The binder covered a surface of a DUF559 domain-containing protein from Micromonosporaceae, where a leucine-rich helix bearing charged side chains lay beside a short glycine- and proline-containing loop. The binder was a nanobody, with three binding loops (CDR1 to CDR3) on a supporting framework. All structures and binding effects here are model predictions, not experimental findings.

Target sequence: MRLIVIDAGLPEPAVQFPVYDRAGRSVARLDLAYEHLRIGLEYDGDHHRERATFQRDAARLNSLHLCGWTILRFTAADLRNPELVAAQVREALLRADLGTPDR

Starting nanobody: QVQLQESGGGLVQAGGSLRLSCAAAGRDFRIYEMGWFRQAPGKEREFVGTMNWINGNTYYADSVKGRFIISRDNAKNTVYLQMNSLKPEDTAVYYCAALVLDLTTGRTGAYWGQGTQVTVSS

Residues are numbered sequentially along each chain, not by an antibody scheme. Every edit was made in the nanobody, on the best design so far, called the current lead.

## Trial 1: CDR3

With Arg107Thr, Thr108Tyr and Gly109Val, predicted affinity decreased sharply. The original residues had met the target's His36, Pro11 and, faintly, Leu37, respectively. The variant had no reliable binding position. Larger side chains at 108 and 109 may have crowded the loop, but the edits could not be separated.

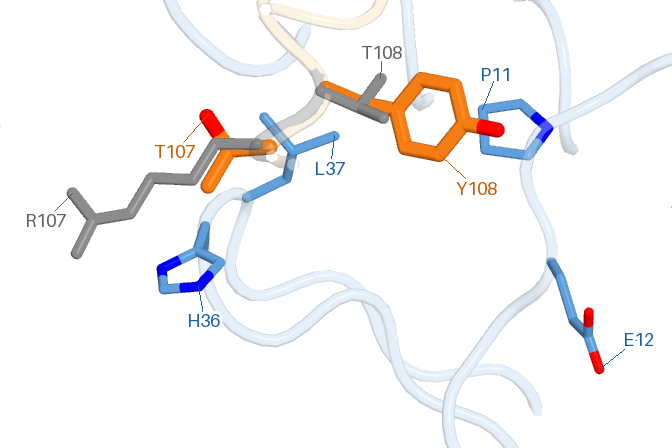
Thr108Tyr and Arg107Thr overlaid on the earlier pose, with old side chains gray, new ones orange and target residues Pro11, His36 and Leu37 blue. These views use one predicted model apiece and draw its polar contacts as dashes; the text follows the consensus of the predictions, so the two can differ.

## Trial 2: CDR2 and CDR3

Tyr59Val, Gly109Arg and Ala110Asp came out far behind in the prediction. Tyr59 had rested against the target's Arg90, and Ala110 against its Leu94. No dependable complex emerged. A carboxylate beside leucine is costly to strip of water, which offered one possible explanation.

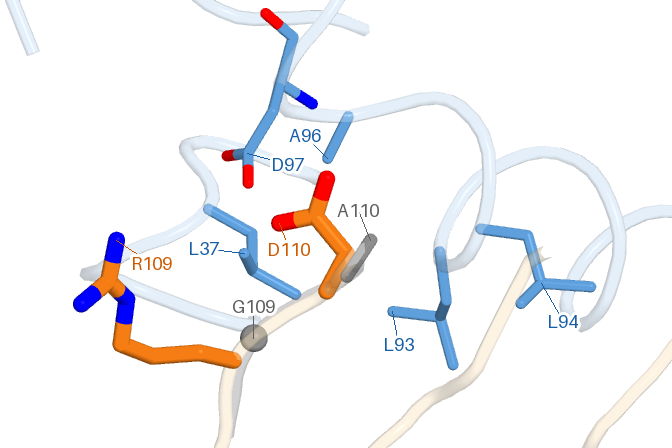
Ala110Asp and Gly109Arg overlaid on the earlier pose, near target Leu37, Leu93 and Leu94.

## Trial 3: CDR3

The combination of Ala98Leu, Leu99Tyr and Thr108Trp was predicted to bind much worse. The binder's Leu99 had bridged the target's Pro11 and Leu93, while Ala98 grazed Leu94. All three replacements added bulk, perhaps more than this patch could hold, and the variant could not be placed with confidence.

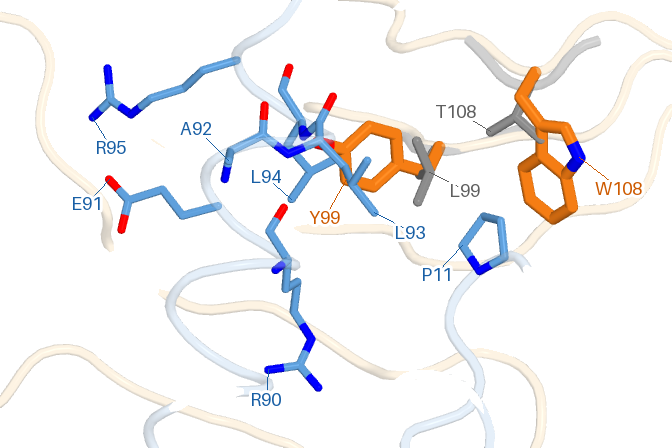
Leu99Tyr and Thr108Trp overlaid on the earlier pose, near target Pro11, Leu93 and Leu94.

## Trial 4: positions 50 and 108

Thr50Tyr and Thr108Phe made the modelled interaction far weaker. The threonines had touched the target's Leu94 and Pro11, respectively. Aromatic rings often suit such nonpolar partners, but they need room. The binding position became uncertain, as in the earlier variants with an aromatic residue at 108.

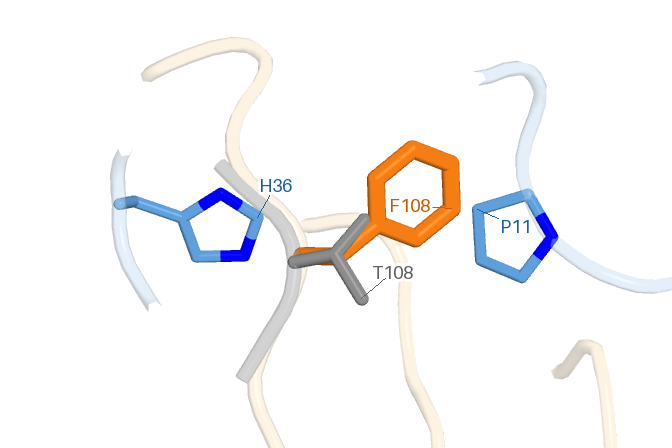
Thr108Phe with target Pro11 and His36.

## Trial 5: positions 33 and 110

Predicted affinity fell steeply with Glu33Arg and Ala110Asp. Glu33, in CDR1, had formed a salt bridge with the target's Arg90. Arginine would set like charges together, while Asp110 would bring a charge to the target's Leu94. Either could explain why no credible pose remained.

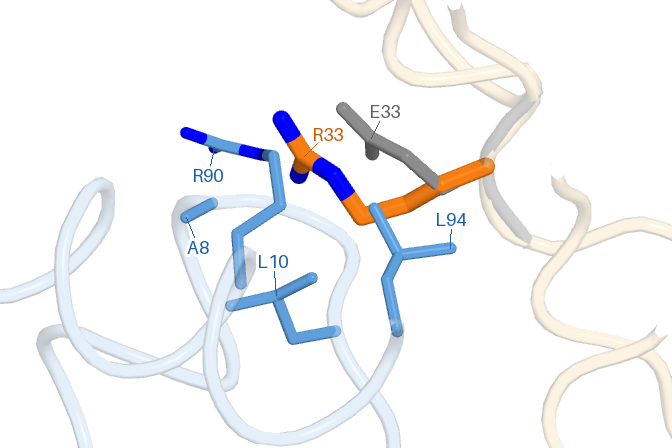
Glu33Arg overlaid on the earlier pose, near target Arg90 and Leu94.

## Trial 6: position 52

Asn52Pro alone left the design far behind in the prediction. This CDR2 asparagine had hydrogen-bonded to the backbone of the target's Ala8 and Gly9. Proline cannot donate hydrogen bonds and also constrains its own backbone, so lost bonding or a distorted loop may explain the lack of a convincing complex.

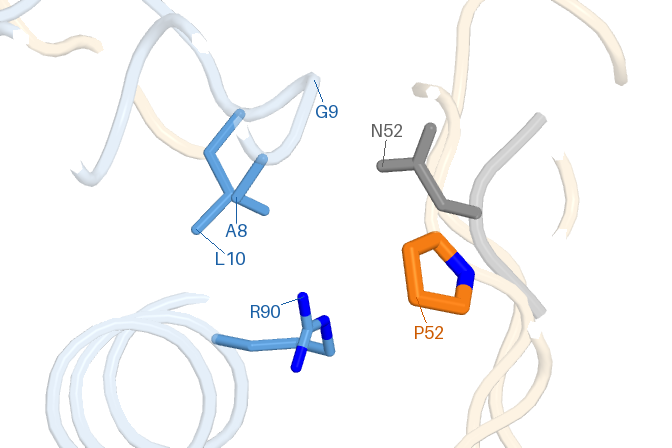
Asn52Pro overlaid on the earlier pose, near target Ala8 and Gly9.

## Trial 7: position 108

Thr108Pro increased predicted affinity and was carried forward. Like threonine, proline lay against the target's Pro11, while elsewhere the binder's Phe47 lost contact with the target's Glu91. The contacts did not explain the gain. Plausibly, the compact ring stiffened CDR3 and suited its nonpolar neighbor without the bulk of an aromatic.

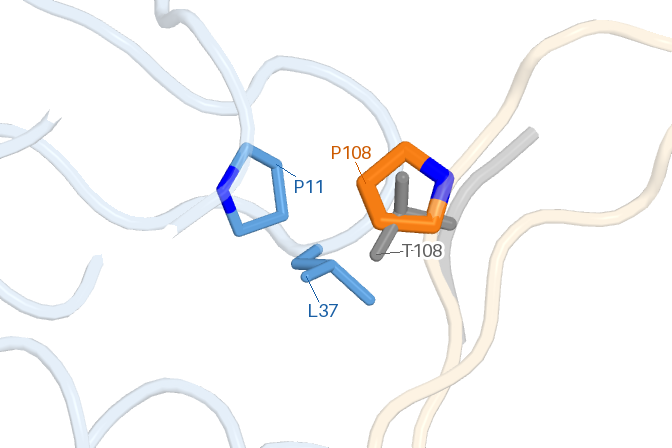
Thr108Pro with target Pro11 and Leu37.

## Trial 8: position 107

Arg107Tyr left predicted affinity about the same. Tyrosine leaned on the target's His36 as arginine had, suggesting that this contact did not need a positive charge. The current lead kept Arg107.

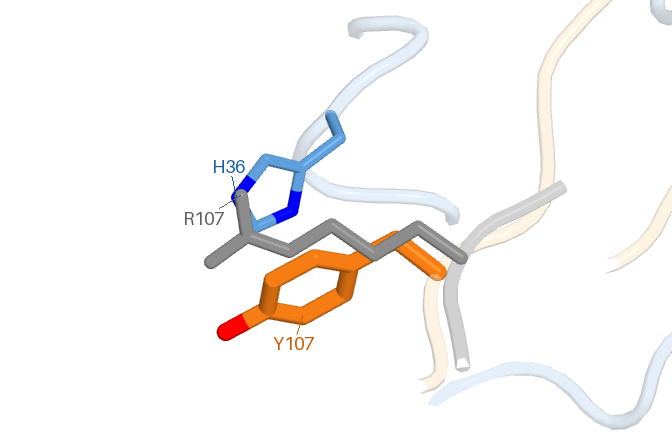
Arg107Tyr with target His36.

## Trial 9: positions 98 and 107

Ala98Val with Arg107Tyr was predicted to bind better, and became the current lead. Tyr107 kept the contact with the target's His36. Val98 only brushed the target's Leu94, as alanine had, but the framework's Trp112 now reached that leucine. Since Arg107Tyr alone had been neutral, valine probably helped, perhaps by adjusting nearby packing.

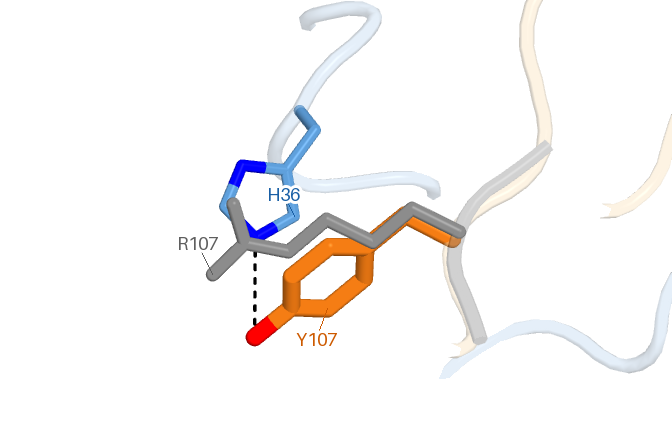
Arg107Tyr with target His36.

## Trial 10: CDR1 and CDR3

Tyr32Asn, Val98Ala and Gly109Ser together strengthened the modelled interaction, and all were carried forward. Tyr32 had covered the target's Leu10 and Pro11. Asparagine kept the Pro11 contact and hydrogen-bonded to the backbone of Gly9, a natural use for a small amide.

Ala98 and Ser109 touched the target only lightly. The binder's Leu101 gained contact with the target's Pro11, and Pro108 with its Leu37, while Trp112 lost its packing against Leu94. No single edit could be credited.

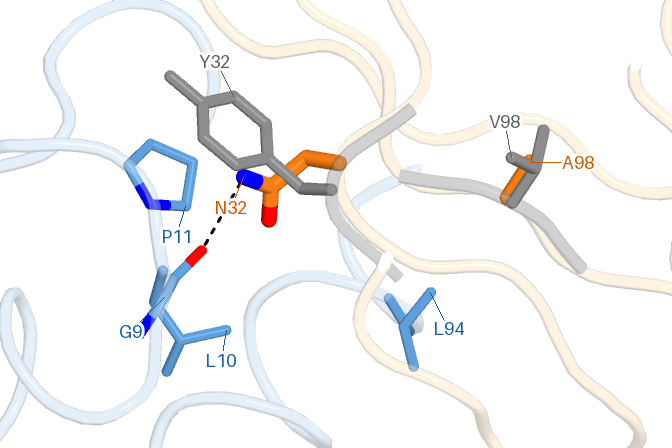
Tyr32Asn and Val98Ala with target Gly9, Leu10, Pro11 and Leu94.

## Trial 11: position 107

The prediction was essentially level after Tyr107Arg. Arginine maintained contact with the target's His36 and added a hydrogen bond to it. Such a bond may do little more than replace one to water. Tyr107 stayed in the current lead.

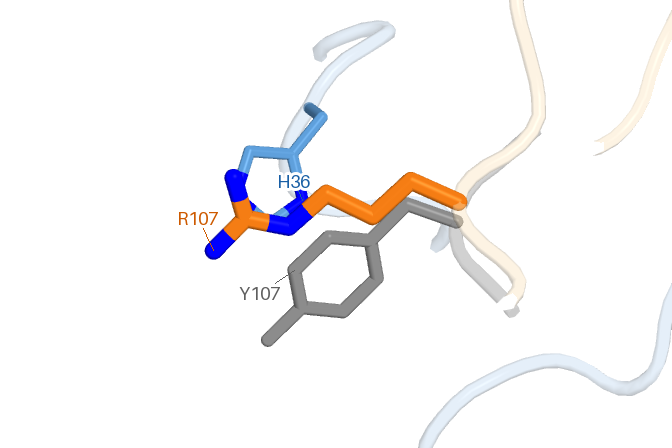
Tyr107Arg with target His36.

## Trial 12: positions 107 and 108

Tyr107Arg with Pro108Thr decreased predicted affinity. Arg107 still met the target's His36, but Thr108 touched only Pro11, where proline had also reached Leu37. The binder's Leu99 and Leu101 both left the target's Pro11, with Leu99 gaining Leu94. Because Tyr107Arg alone had been neutral, losing proline was the likely cause.

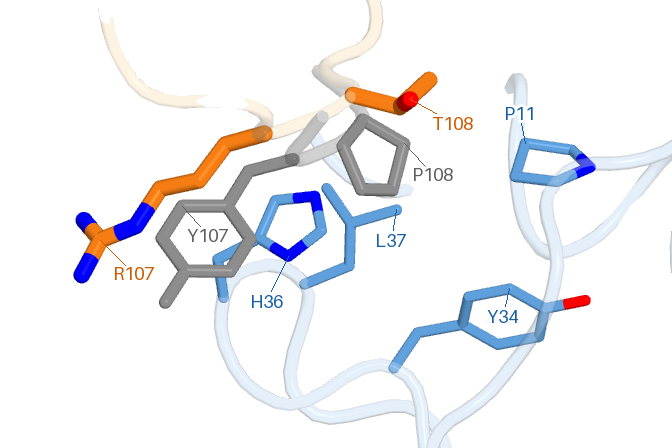
Pro108Thr and Tyr107Arg with target Pro11, His36 and Leu37.

## Trial 13: CDR2 and CDR3

Ile54Thr, Tyr59Phe and Ser109Asn came out behind in the prediction. Thr54 only skimmed the target's Gly9, where isoleucine had made fuller contact. Phe59 stayed against the target's Arg90 but lacked the hydroxyl that had hydrogen-bonded to it in the current lead. Asn109 remained marginal, and Pro108 lost the target's Leu37. Any of these losses could have contributed.

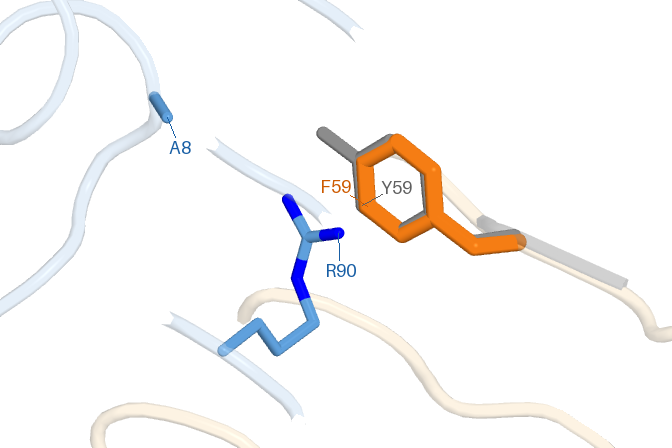
Tyr59Phe with target Ala8 and Arg90.

## Trial 14: positions 32 and 108

Restoring two starting residues through Asn32Tyr and Pro108Thr weakened the modelled interaction. Tyr32 regained the target's Leu10 but gave up the hydrogen bond to Gly9. Thr108 again missed the target's Leu37, and the binder's Leu101 left Pro11. This agreed with a preference for proline, but did not isolate the effect of position 32.

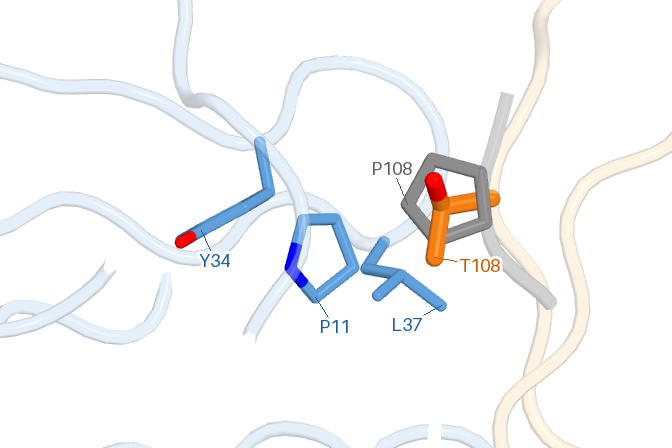
Pro108Thr with target Pro11, Tyr34 and Leu37.

## Trial 15: all three CDRs

With Glu33Gln, Asn55Arg and Ala97Tyr, the design was predicted to bind far worse. Gln33 lost the salt bridge to the target's Arg90 and bonded to the Ala8 backbone instead. Position 55 traded its own Ala8 hydrogen bond for a salt bridge with the target's Asp7, and Tyr97 pressed against Arg90 and Leu94.

The nanobody shifted: its Asn32 lost the bond to the target's Gly9, and its Phe37 lost Glu91 and Arg95. The new contacts apparently did not make up for the arrangement they displaced.

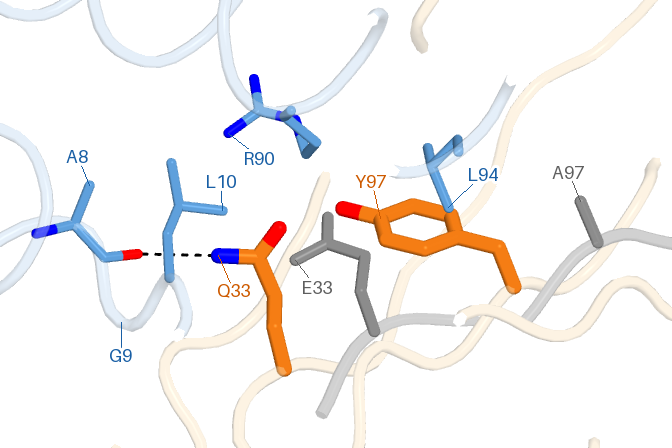
Glu33Gln and Ala97Tyr with target Ala8, Arg90 and Leu94.

## Trial 16: CDR1 and CDR3

Glu33His, Tyr107Arg and Pro108Thr brought a large decrease in predicted affinity. No trustworthy pose was found. The CDR3 pair had cost less in trial 12, so the further loss pointed to histidine, which lacks the negative charge that paired with the target's Arg90.

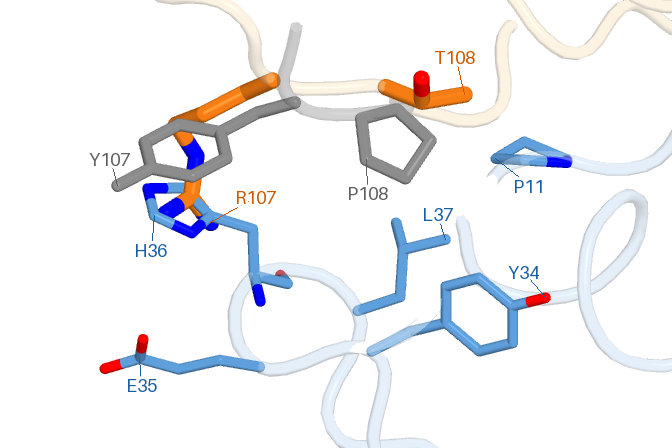
Pro108Thr and Tyr107Arg overlaid on the earlier pose, near target Pro11, His36 and Leu37.

## Trial 17: position 33

Glu33Tyr by itself made the modelled interaction much weaker. Tyrosine can stack against arginine, but here it replaced the salt bridge to the target's Arg90 and left the binding position unresolved. Bulk may have contributed, although loss of negative charge was common to every replacement tried at 33.

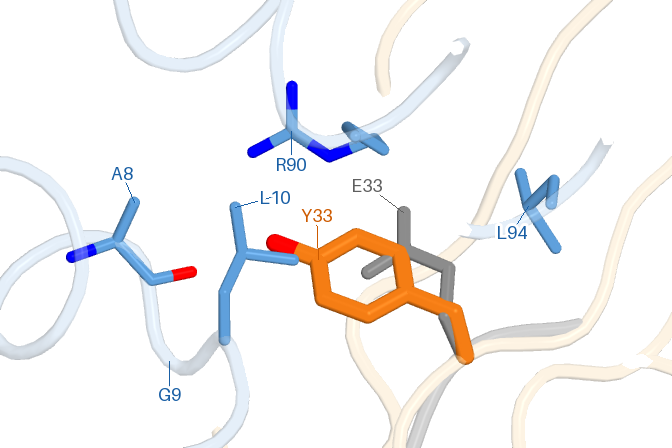
Glu33Tyr overlaid on the earlier pose, near target Arg90 and Leu94.

## Trial 18: positions 59 and 107

Tyr59Arg with Tyr107Arg fell far behind in the prediction. The variant could not be positioned reliably. As Tyr107Arg had been tolerated alone, suspicion fell on Arg59, which removed the ring and hydroxyl that engaged the target's Arg90 and probably repelled that residue too.

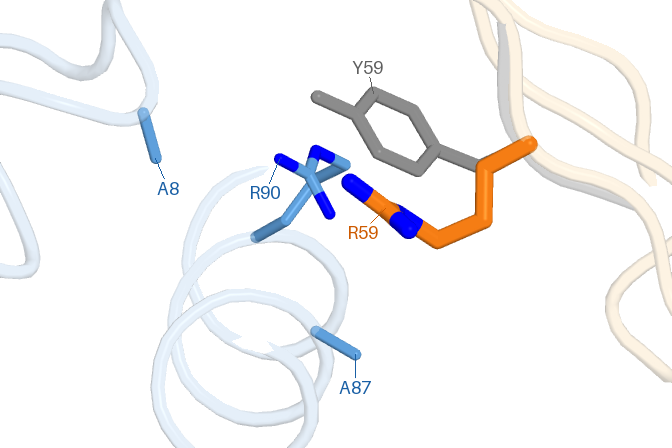
Tyr59Arg overlaid on the earlier pose, near target Ala87 and Arg90.

## Trial 19: position 107

Tyr107Thr made no appreciable difference to predicted affinity. Even this short side chain reached the target's His36, so the site appeared undemanding about size as well as charge. The current lead was retained.

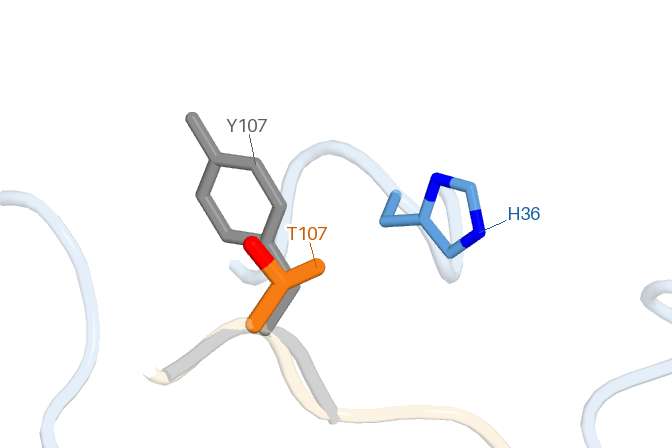
Tyr107Thr with target His36.

## The resulting design

The overall best was the design from trial 10, carrying Tyr32Asn, Arg107Tyr, Thr108Pro and Gly109Ser. It was predicted to bind far better than the starting nanobody, although confidence in its modelled interface was only moderate.

Final sequence: QVQLQESGGGLVQAGGSLRLSCAAAGRDFRINEMGWFRQAPGKEREFVGTMNWINGNTYYADSVKGRFIISRDNAKNTVYLQMNSLKPEDTAVYYCAALVLDLTTGYPSAYWGQGTQVTVSS

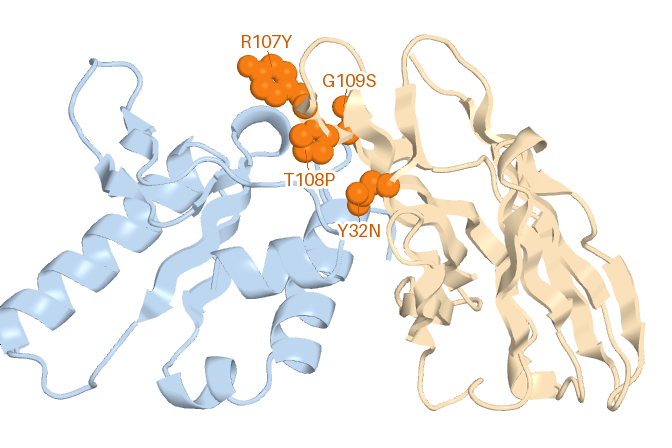
The whole complex, with the target pale blue, the binder pale orange and side chains that differ from the start as orange spheres.

## What the target asked of a binder

At the target's Arg90, the predictions favored an acidic partner, Glu33, supported by the ring and hydroxyl of Tyr59. Along the target's Ala8 and Gly9 backbone they favored small amides: Asn52 most clearly, with Asn32 and Asn55 tested only in combinations.

Around the target's Pro11 and Leu37, they favored a compact, rigid proline at 108, with the binder's Leu99 and Leu101 also covering Pro11. Ala110 and the framework's Phe37, Arg45 and Trp112 held the helix near the target's Leu94 and Arg95, though those framework residues were never varied. Position 107 was permissive, accepting arginine, tyrosine or threonine.

The predictions argued against removing the charge at 33, placing arginine opposite the target's Arg90, or putting proline at 52. More tentatively, since these edits always came with others, they disfavored aromatic bulk at 108 and aspartate at 110.